The target is a CheY-like receiver domain-containing protein from Owenweeksia hongkongensis.

Target sequence: MTHNPPIKVLYVDDEPINTTLFKINFKKHFEVILSMSGEEALAKLEANEDIDVVVSDFKMPGLNGVEFIREANEKYGQRPSVILTGFDTNKDIEEAMQDGNVNALLHKPMDKEELIETVNKCYKNFHPSL

Starting nanobody (VHH), numbered sequentially along the chain: QVQLQESGGGLVQPGGSLRLSCAASGDNFKRYPTGWYRQAPGHQRELVAVKIGPGRSYYTESVKGRFTISRDNARKMVYLQMNSLKPEDTAVYYCNARLYIGGIGSPIYEEYWGQGTQVTVSS

In silico complex, binder last:
């Protein structure tokens, strides 16, 4: 299902090919903003108040995905956040899911339809009764 | 834990205006999306407006263009500016704070409500 206006997604991944592929794969479904680091992503959130959903890789130099999301939520307010990981679980991810900083976890390699469904459902769950 | 207290309700004539305030106390107010619901006698509580994130607000169709939700994180306040009021806006208005924790098919929330403030629109 495509929203109007489209859900605005911030995608965070330190690998340039991954950010390019994300935009190619998802630009017809979402309005996509790309970021190459947690630090850059924090600046994007400060500059773009209407970002709806965050999708971040977990392993990144500097701020990892969980550290980035916690800082983002603290500084700029809560919004639905999804972590991508190559592993099933991690203590930091689990704690962030239990306290609501991370709302969903997806495994790499990313399944396009699974990501679309997850973003849409996290957005809907965050917006009750609409 | 978050506690919410509404104020600003009252009696107003059709076409008039009121501004509702919701004072929040407790930890991490900034994390919680906040909104206003209302309940008229004999009706279920319904969403009026919600401030979802810094840049997005939602309004139920019957109040669009007349009501404006706003939020002041530094003062821990949520406001509902109600203009061009109609008798059908008569209700108890509740402030709400609701955080989506997780769960895709069975979502889990942390939710808090105020005690409500009466708005009455009559000639």
């Amino acid at each position: 299902m495509t929203h109007n206006p489209p859900i605005k997604v911030l995608y965070v991944d330190d690998e340039p090919i991954n950010t390019t592929l994300f935009k190619i794969n998802f630009k017809k479904h979402f309005e996509v903003i790309l970021s190459m680091s947690g630090e850059e992503a924090l600046a994007k959130l400060e500059a773009n108040e209407d970002i709806d959903v965050v999708v971040s890789d977990f392993k990144m130099p500097g701020l990892n995905g969980v550290e980035f999301i916690r800082e983002a939520n603290e500084k700029y307010g809560q919004r639905p956040s999804v972590i991508l990981t190559g592993f099933d679980t991690n203590k930091d991810i689990e704690e962030a899911m239990q306290d609501g900083n991370v709302n969903a976890l997806l495994h790499k390699p990313m399944d396009k339809e699974e990501l679309i469904e997850t973003v849409n459902k996290c957005y809907k769950n965050f917006h009750p009764s609409l | 834990q978050v506690q919410l207290q509404e104020s600003g309700g009252g009696l107003v004539q059709p076409g008039g205006s009121l501004r509702l305030s919701c004072a929040a106390s407790g930890d991490n107010f900034k994390r919680y999306p906040t909104g206003w619901y209302r309940q008229a006698p004999g009706h279920q509580r319904e969403l009026v407006a919600v401030k979802i994130g810094p840049g997005r607000s939602y309004y139920t169709e019957s109040v669009k263009g007349r009501f404006t939700i706003s939020r002041d994180n530094a003062r821990k306040m949520v406001y509902l500016q109600m203009n061009s009021l109609k008798p059908e806006d008569t209700a108890v208005y509740y402030c709400n704070a609701r955080l989506y924790i997780g769960g895709i098919g069975s979502p889990i929330y942390e939710e808090y409500w105020g005690q409500g403030t009466q708005v009455t629109v009559s000639s």

Every structure and binding outcome here comes from prediction, and none was measured.

## Variant 1: Y100F

Y100F, in the binder's CDR3, was predicted to bind worse than the parent (the best design so far, here the starting nanobody). The tyrosine lay against target N103, C122, N125 and F126, hydrogen-bonding to N125 and, through its backbone, to N103. Phenylalanine lost those bonds and the C122 contact, while binder I101 and G103 lost their backbone bonds to the target. A new contact between binder I104 and target A104 did not compensate. The hydroxyl probably helped seat the surrounding loop.

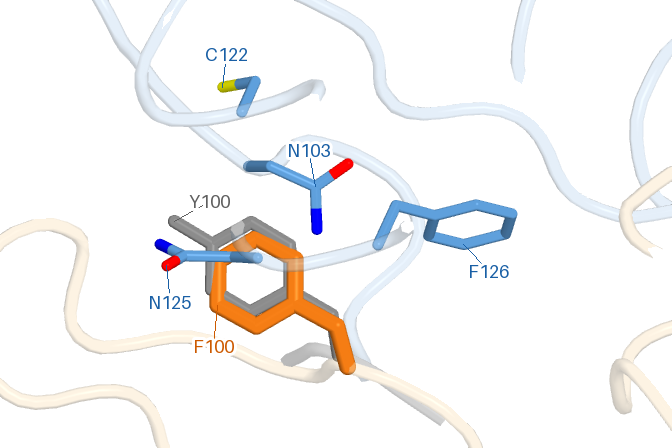
Y100F beside target N103, C122, N125 and F126, with the old side chain gray, the new one orange and target residues blue. Here and below, any dashes link polar atoms that lie close in one sampled model; the text counts only contacts that most of the models share.

## Variant 2: P107Q

The CDR3 swap P107Q was predicted to destabilize the complex severely. Proline had rested against target N125, but the variant could not be placed reliably on the target, so its contacts offered no explanation. Proline restricts the backbone, and a more flexible glutamine may have left the loop less ordered.

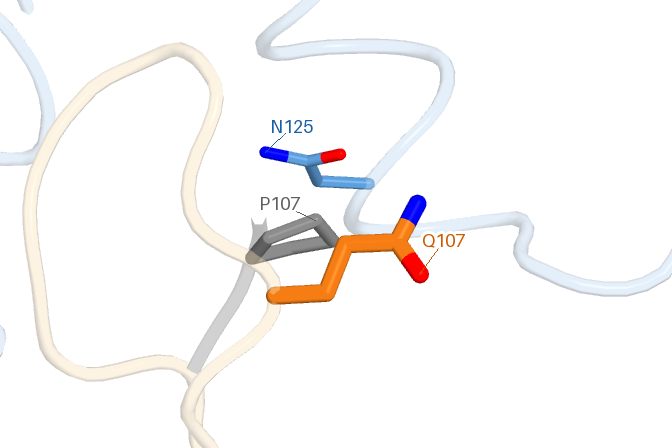
P107Q next to target N125.

## Variant 3: I104V

Predicted binding was about the same with I104V, also in CDR3. Both residues leaned on K121 in a target helix and made a backbone hydrogen bond to target N125. Isoleucine's extra carbon appeared dispensable.

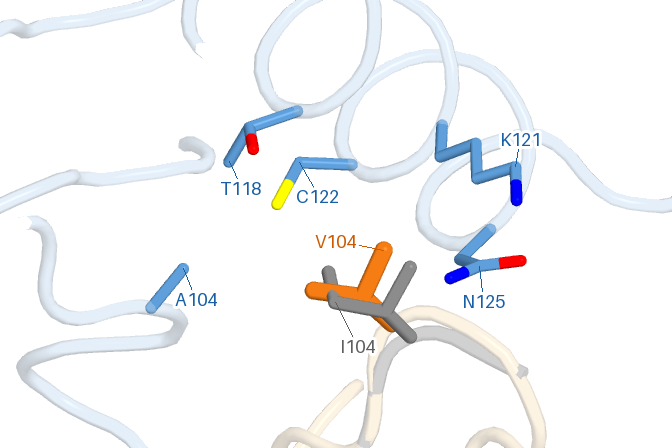
I104V among target A104, T118, K121, C122 and N125.

## Variant 4: Y58F

In CDR2, Y58F made little difference to predicted binding. Tyrosine touched L130 at the target's C-terminus, whereas phenylalanine met nearby H127. The ring found another partner along the same tail, and the hydroxyl did not seem necessary.

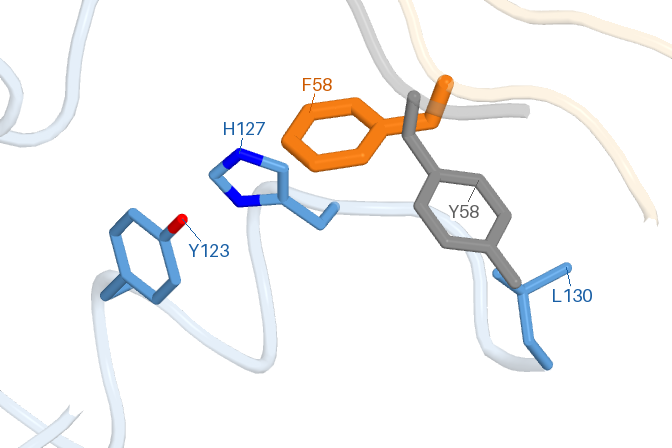
Y58F with target Y123, H127 and L130.

## Variant 5: N28T

N28T, in CDR1, was predicted to bind much as the parent did. Asparagine only grazed target E74, and threonine made no consistent contact. At the rim of the interface, there was apparently little to lose.

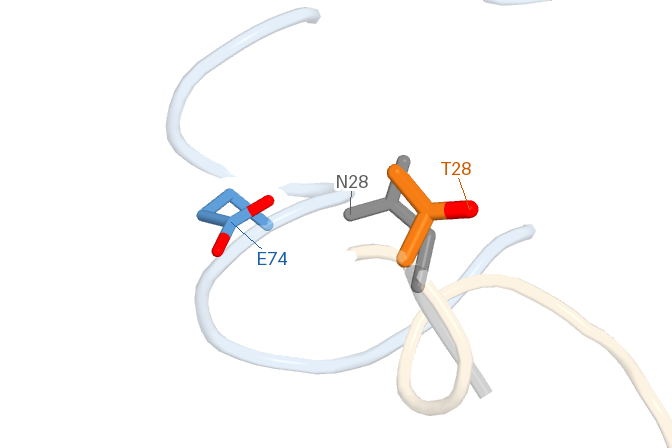
N28T near target E74.

## Variant 6: G103A

The variant carrying G103A in CDR3 was predicted to bind far worse. Glycine's backbone had hydrogen-bonded to target N125, while alanine only brushed N103 and N125. Binder Y100 also lost its backbone bond to target N103 and its contact with C122. Binder K30, R31 and Y100 formed new contacts around target K75 and Q78, although R31 gave up its earlier bond to Q78. This rearrangement suggested that the loop needed glycine's small size or backbone freedom to lie close to the target.

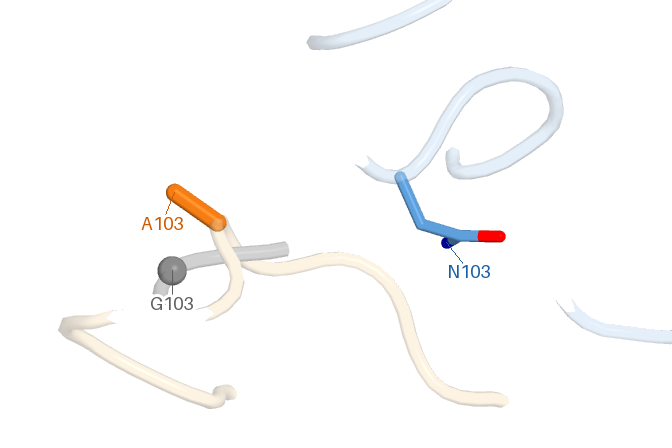
G103A beside target N103.

## Variant 7: I101S

With I101S in CDR3, the complex was predicted to be much less stable. Isoleucine had covered target G100 and made a backbone hydrogen bond to target N103. No trustworthy binding arrangement emerged for serine. A small polar residue may have lacked the nonpolar bulk to hold this stretch against the target loop, although there were no contacts to confirm that.

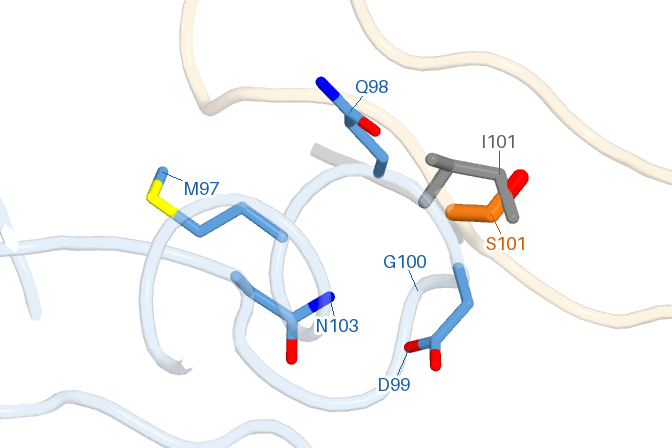
I101S with target M97, Q98, D99, G100 and N103.

## Variant 8: G105D

G105D, in CDR3, was predicted to stabilize the complex. Glycine had no lasting contact with the target, whereas aspartate formed a salt bridge with target K121. It also came near the negatively charged target E117, but attraction to the lysine evidently outweighed any repulsion. This variant became the parent.

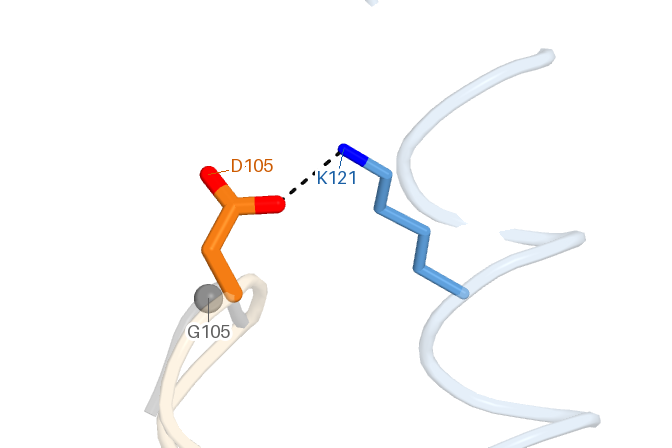
G105D next to target K121.

## Variant 9: I101V

The CDR3 swap I101V left predicted binding roughly unchanged. Valine only skimmed target M97, G100 and N103, without isoleucine's backbone bond to N103. Binder G103 lost its bond to target N125 and binder P54 left target Y76, while binder R31 gained contact with target Q78. These losses did not explain the neutral outcome. Still, the contrast with serine suggested that a branched, nonpolar side chain mattered more than its exact length.

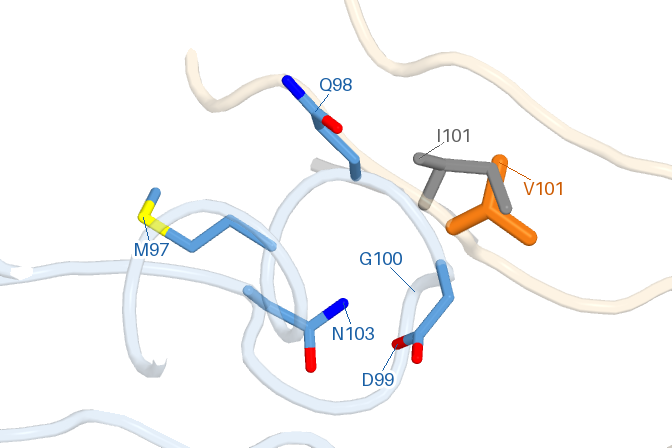
I101V with target M97, Q98, D99, G100 and N103.

## Variant 10: Y100K

Y100K was predicted to destabilize the complex. Of the tyrosine's partners on the target, lysine retained only N125, and without the hydrogen bond. As with Y100F, binder I101 and G103 lost their backbone bonds, and binder R56 also drew away from target D50. CDR3 settled differently, with L99 against target F126 and the backbones of G102 and I104 bonded to target M97 and N103, respectively. A flexible, charged chain seemed a poor substitute for a broad ring with a polar tip.

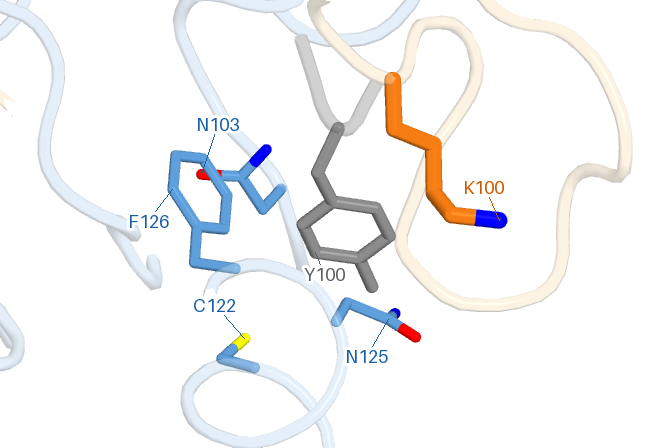
Y100K beside target N103, C122, N125 and F126.

## Variant 11: P107V

Swapping in valine at CDR3's proline, P107V, was predicted to worsen binding. Valine still touched target N125, so the differences lay elsewhere. Binder L47 and V50 lost contact with target P128, and binder Y100 with target C122, although binder R31 gained a backbone-to-backbone bond with target Q78. Together with P107Q, this suggested that proline mattered for shaping the loop as well as for touching N125.

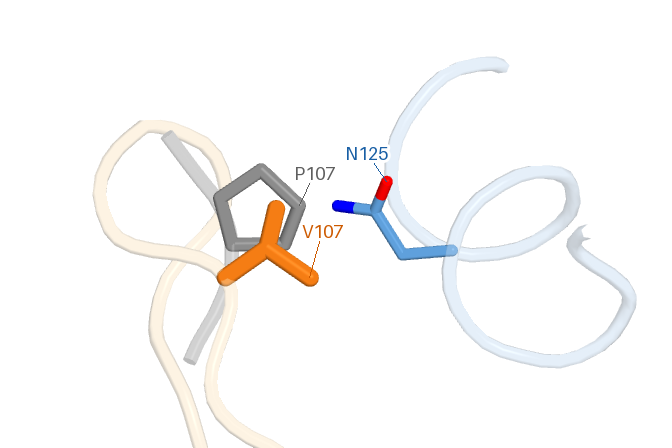
P107V next to target N125.

## Variant 12: P33A

For P33A in CDR1, the prediction showed no appreciable change in binding. Proline had sat against target F126, and alanine made no persistent contact. This proline and its contact with the aromatic ring therefore seemed expendable.

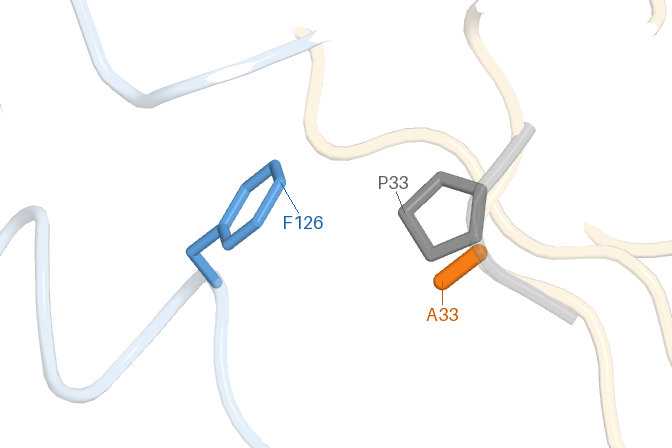
P33A near target F126.

## Variant 13: I52T

The CDR2 variant I52T was predicted to bind better. Isoleucine had pressed against target F126 and H127, while threonine only lightly touched F126. Binder P54 shifted from target Y76 to G77 and Q78, and binder R31 also came against Q78. The smaller, more polar residue may have let CDR1 and CDR2 settle closer to that target loop. This variant became the parent, carrying G105D as well.

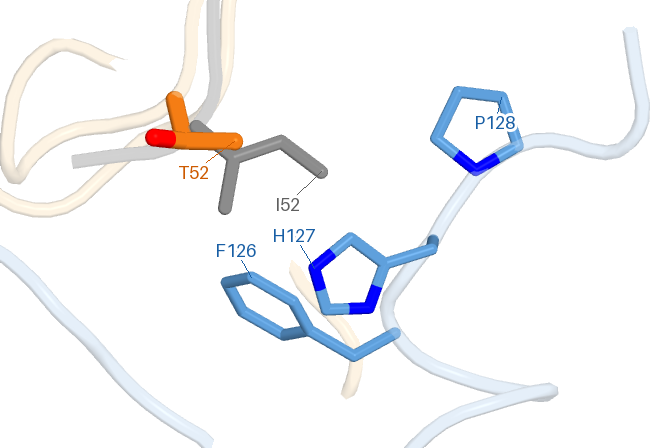
I52T with target F126, H127 and P128.

## Variant 14: P33S

P33S, in CDR1, was predicted to stabilize the complex. Serine kept only a faint version of proline's contact with target F126, but binder K30 gained contact with target Y76. Removing proline was probably not the whole reason, since alanine had been neutral, albeit before I52T. Serine's polarity or the changed surroundings may have helped CDR1 adjust, and the contacts did not distinguish the two. P33S joined G105D and I52T in the parent.

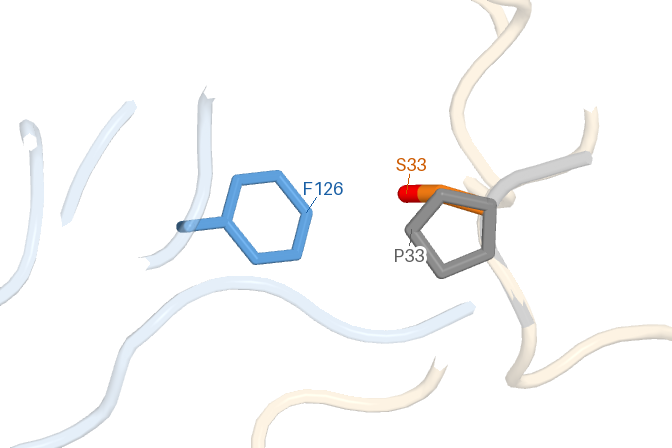
P33S near target F126.

## Variant 15: Y100F

On the updated parent, Y100F was predicted to bind worse. This time phenylalanine preserved the ring's contacts with target N103, C122, N125 and F126, along with the backbone bond to N103. It lost the side-chain bond to N125 and a backbone bond that tyrosine made to target Q78 in this parent. With the packing intact, this comparison pointed more directly to the value of the hydroxyl.

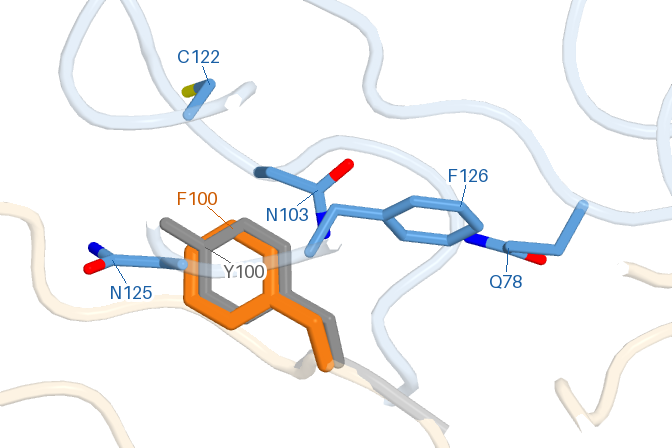
Y100F among target Q78, N103, C122, N125 and F126.

## Variant 16: I104V

Repeating I104V on this parent had essentially no effect on predicted binding. Valine again kept the contact with target K121 and the backbone bond to target N125. Either branched side chain seemed adequate, even with binder D105 now engaging the same lysine.

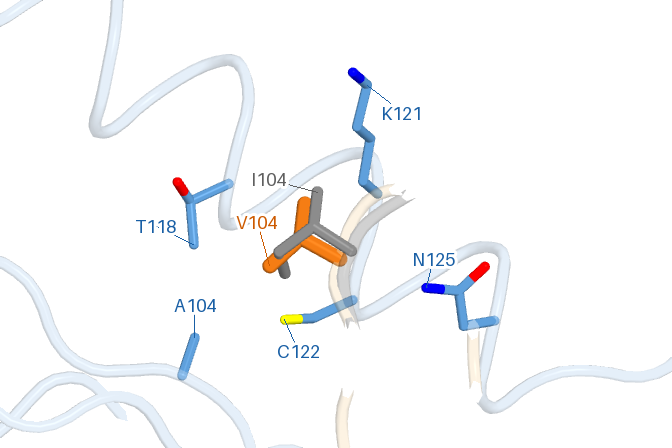
I104V among target A104, T118, K121, C122 and N125.

## Variant 17: Y58R

Y58R, in CDR2, was predicted to bind about as well as the parent. Here tyrosine lay against target H127 and hydrogen-bonded to it. Arginine kept the packing, reached target L130 and bonded instead to the backbone of target P128. As with Y58F, the target's tail seemed to accept different large side chains without preferring one.

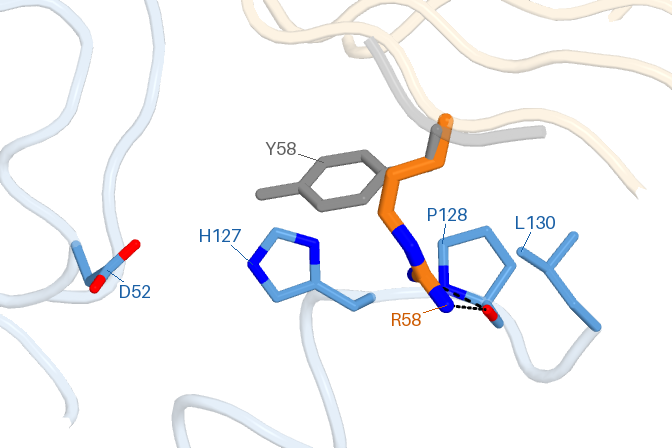
Y58R with target D52, H127, P128 and L130.

## Variant 18: G53S

The CDR2 swap G53S was predicted to leave the complex about as stable as before. Glycine only grazed target Y76 and G77, whereas serine nestled against G77 and Q78 and hydrogen-bonded to the Q78 backbone. However, binder K30 lost contact with target Y76, and binder P54 with target G77. The gains and losses may have cancelled, and the swap was not kept.

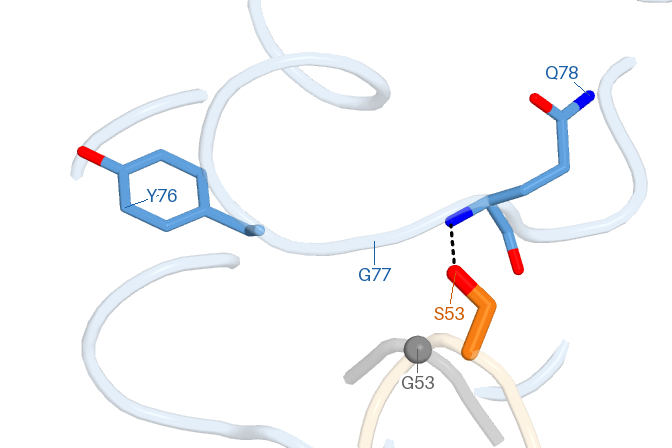
G53S beside target Y76, G77 and Q78.

## The final design

The best design was variant 14, which combined G105D, I52T and P33S. It was predicted to bind far better than the starting nanobody, and its interface was modelled with confidence.

Final sequence: QVQLQESGGGLVQPGGSLRLSCAASGDNFKRYSTGWYRQAPGHQRELVAVKTGPGRSYYTESVKGRFTISRDNARKMVYLQMNSLKPEDTAVYYCNARLYIGGIDSPIYEEYWGQGTQVTVSS

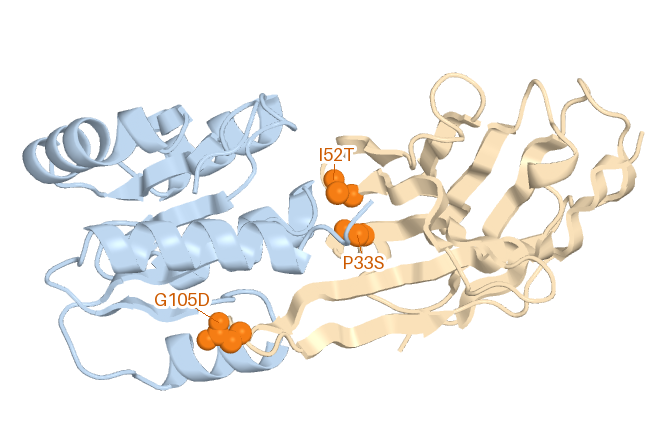
The whole final complex, with the target pale blue, the binder pale orange and side chains that differ from the start as orange spheres.

## What this target wants from a binder

The predictions favored a CDR3 fitted closely to target N103 and the helix bearing K121, C122, N125 and F126. Target N125 was the hub, hydrogen-bonding with binder Y100, G103, I104 and Y109. The binder did best with tyrosine at 100, for both ring and hydroxyl, glycine at 103 and proline at 107. Isoleucine or valine served at 101 and 104, and aspartate at 105 paired with target K121.

Outside CDR3, the predictions favored the small polar residues serine at binder position 33 and threonine at 52, near target F126. These accompanied closer contact of binder K30, R31 and P54 with the target's Y76–Q78 stretch. Binder R56 formed a salt bridge with target D52, and binder L47 and V50 met the target's tail, though these positions were never varied. Binder positions 28, 53 and 58 tolerated the swaps tried without benefiting.

The predictions argued most strongly against alanine at binder position 103, serine at 101 and glutamine at 107, and also against valine at 107 and phenylalanine or lysine at 100. Overall, they favored preserving CDR3's shape and hydrogen bonds, pairing a charge with target K121, and using small polar side chains where CDR1 and CDR2 faced target F126.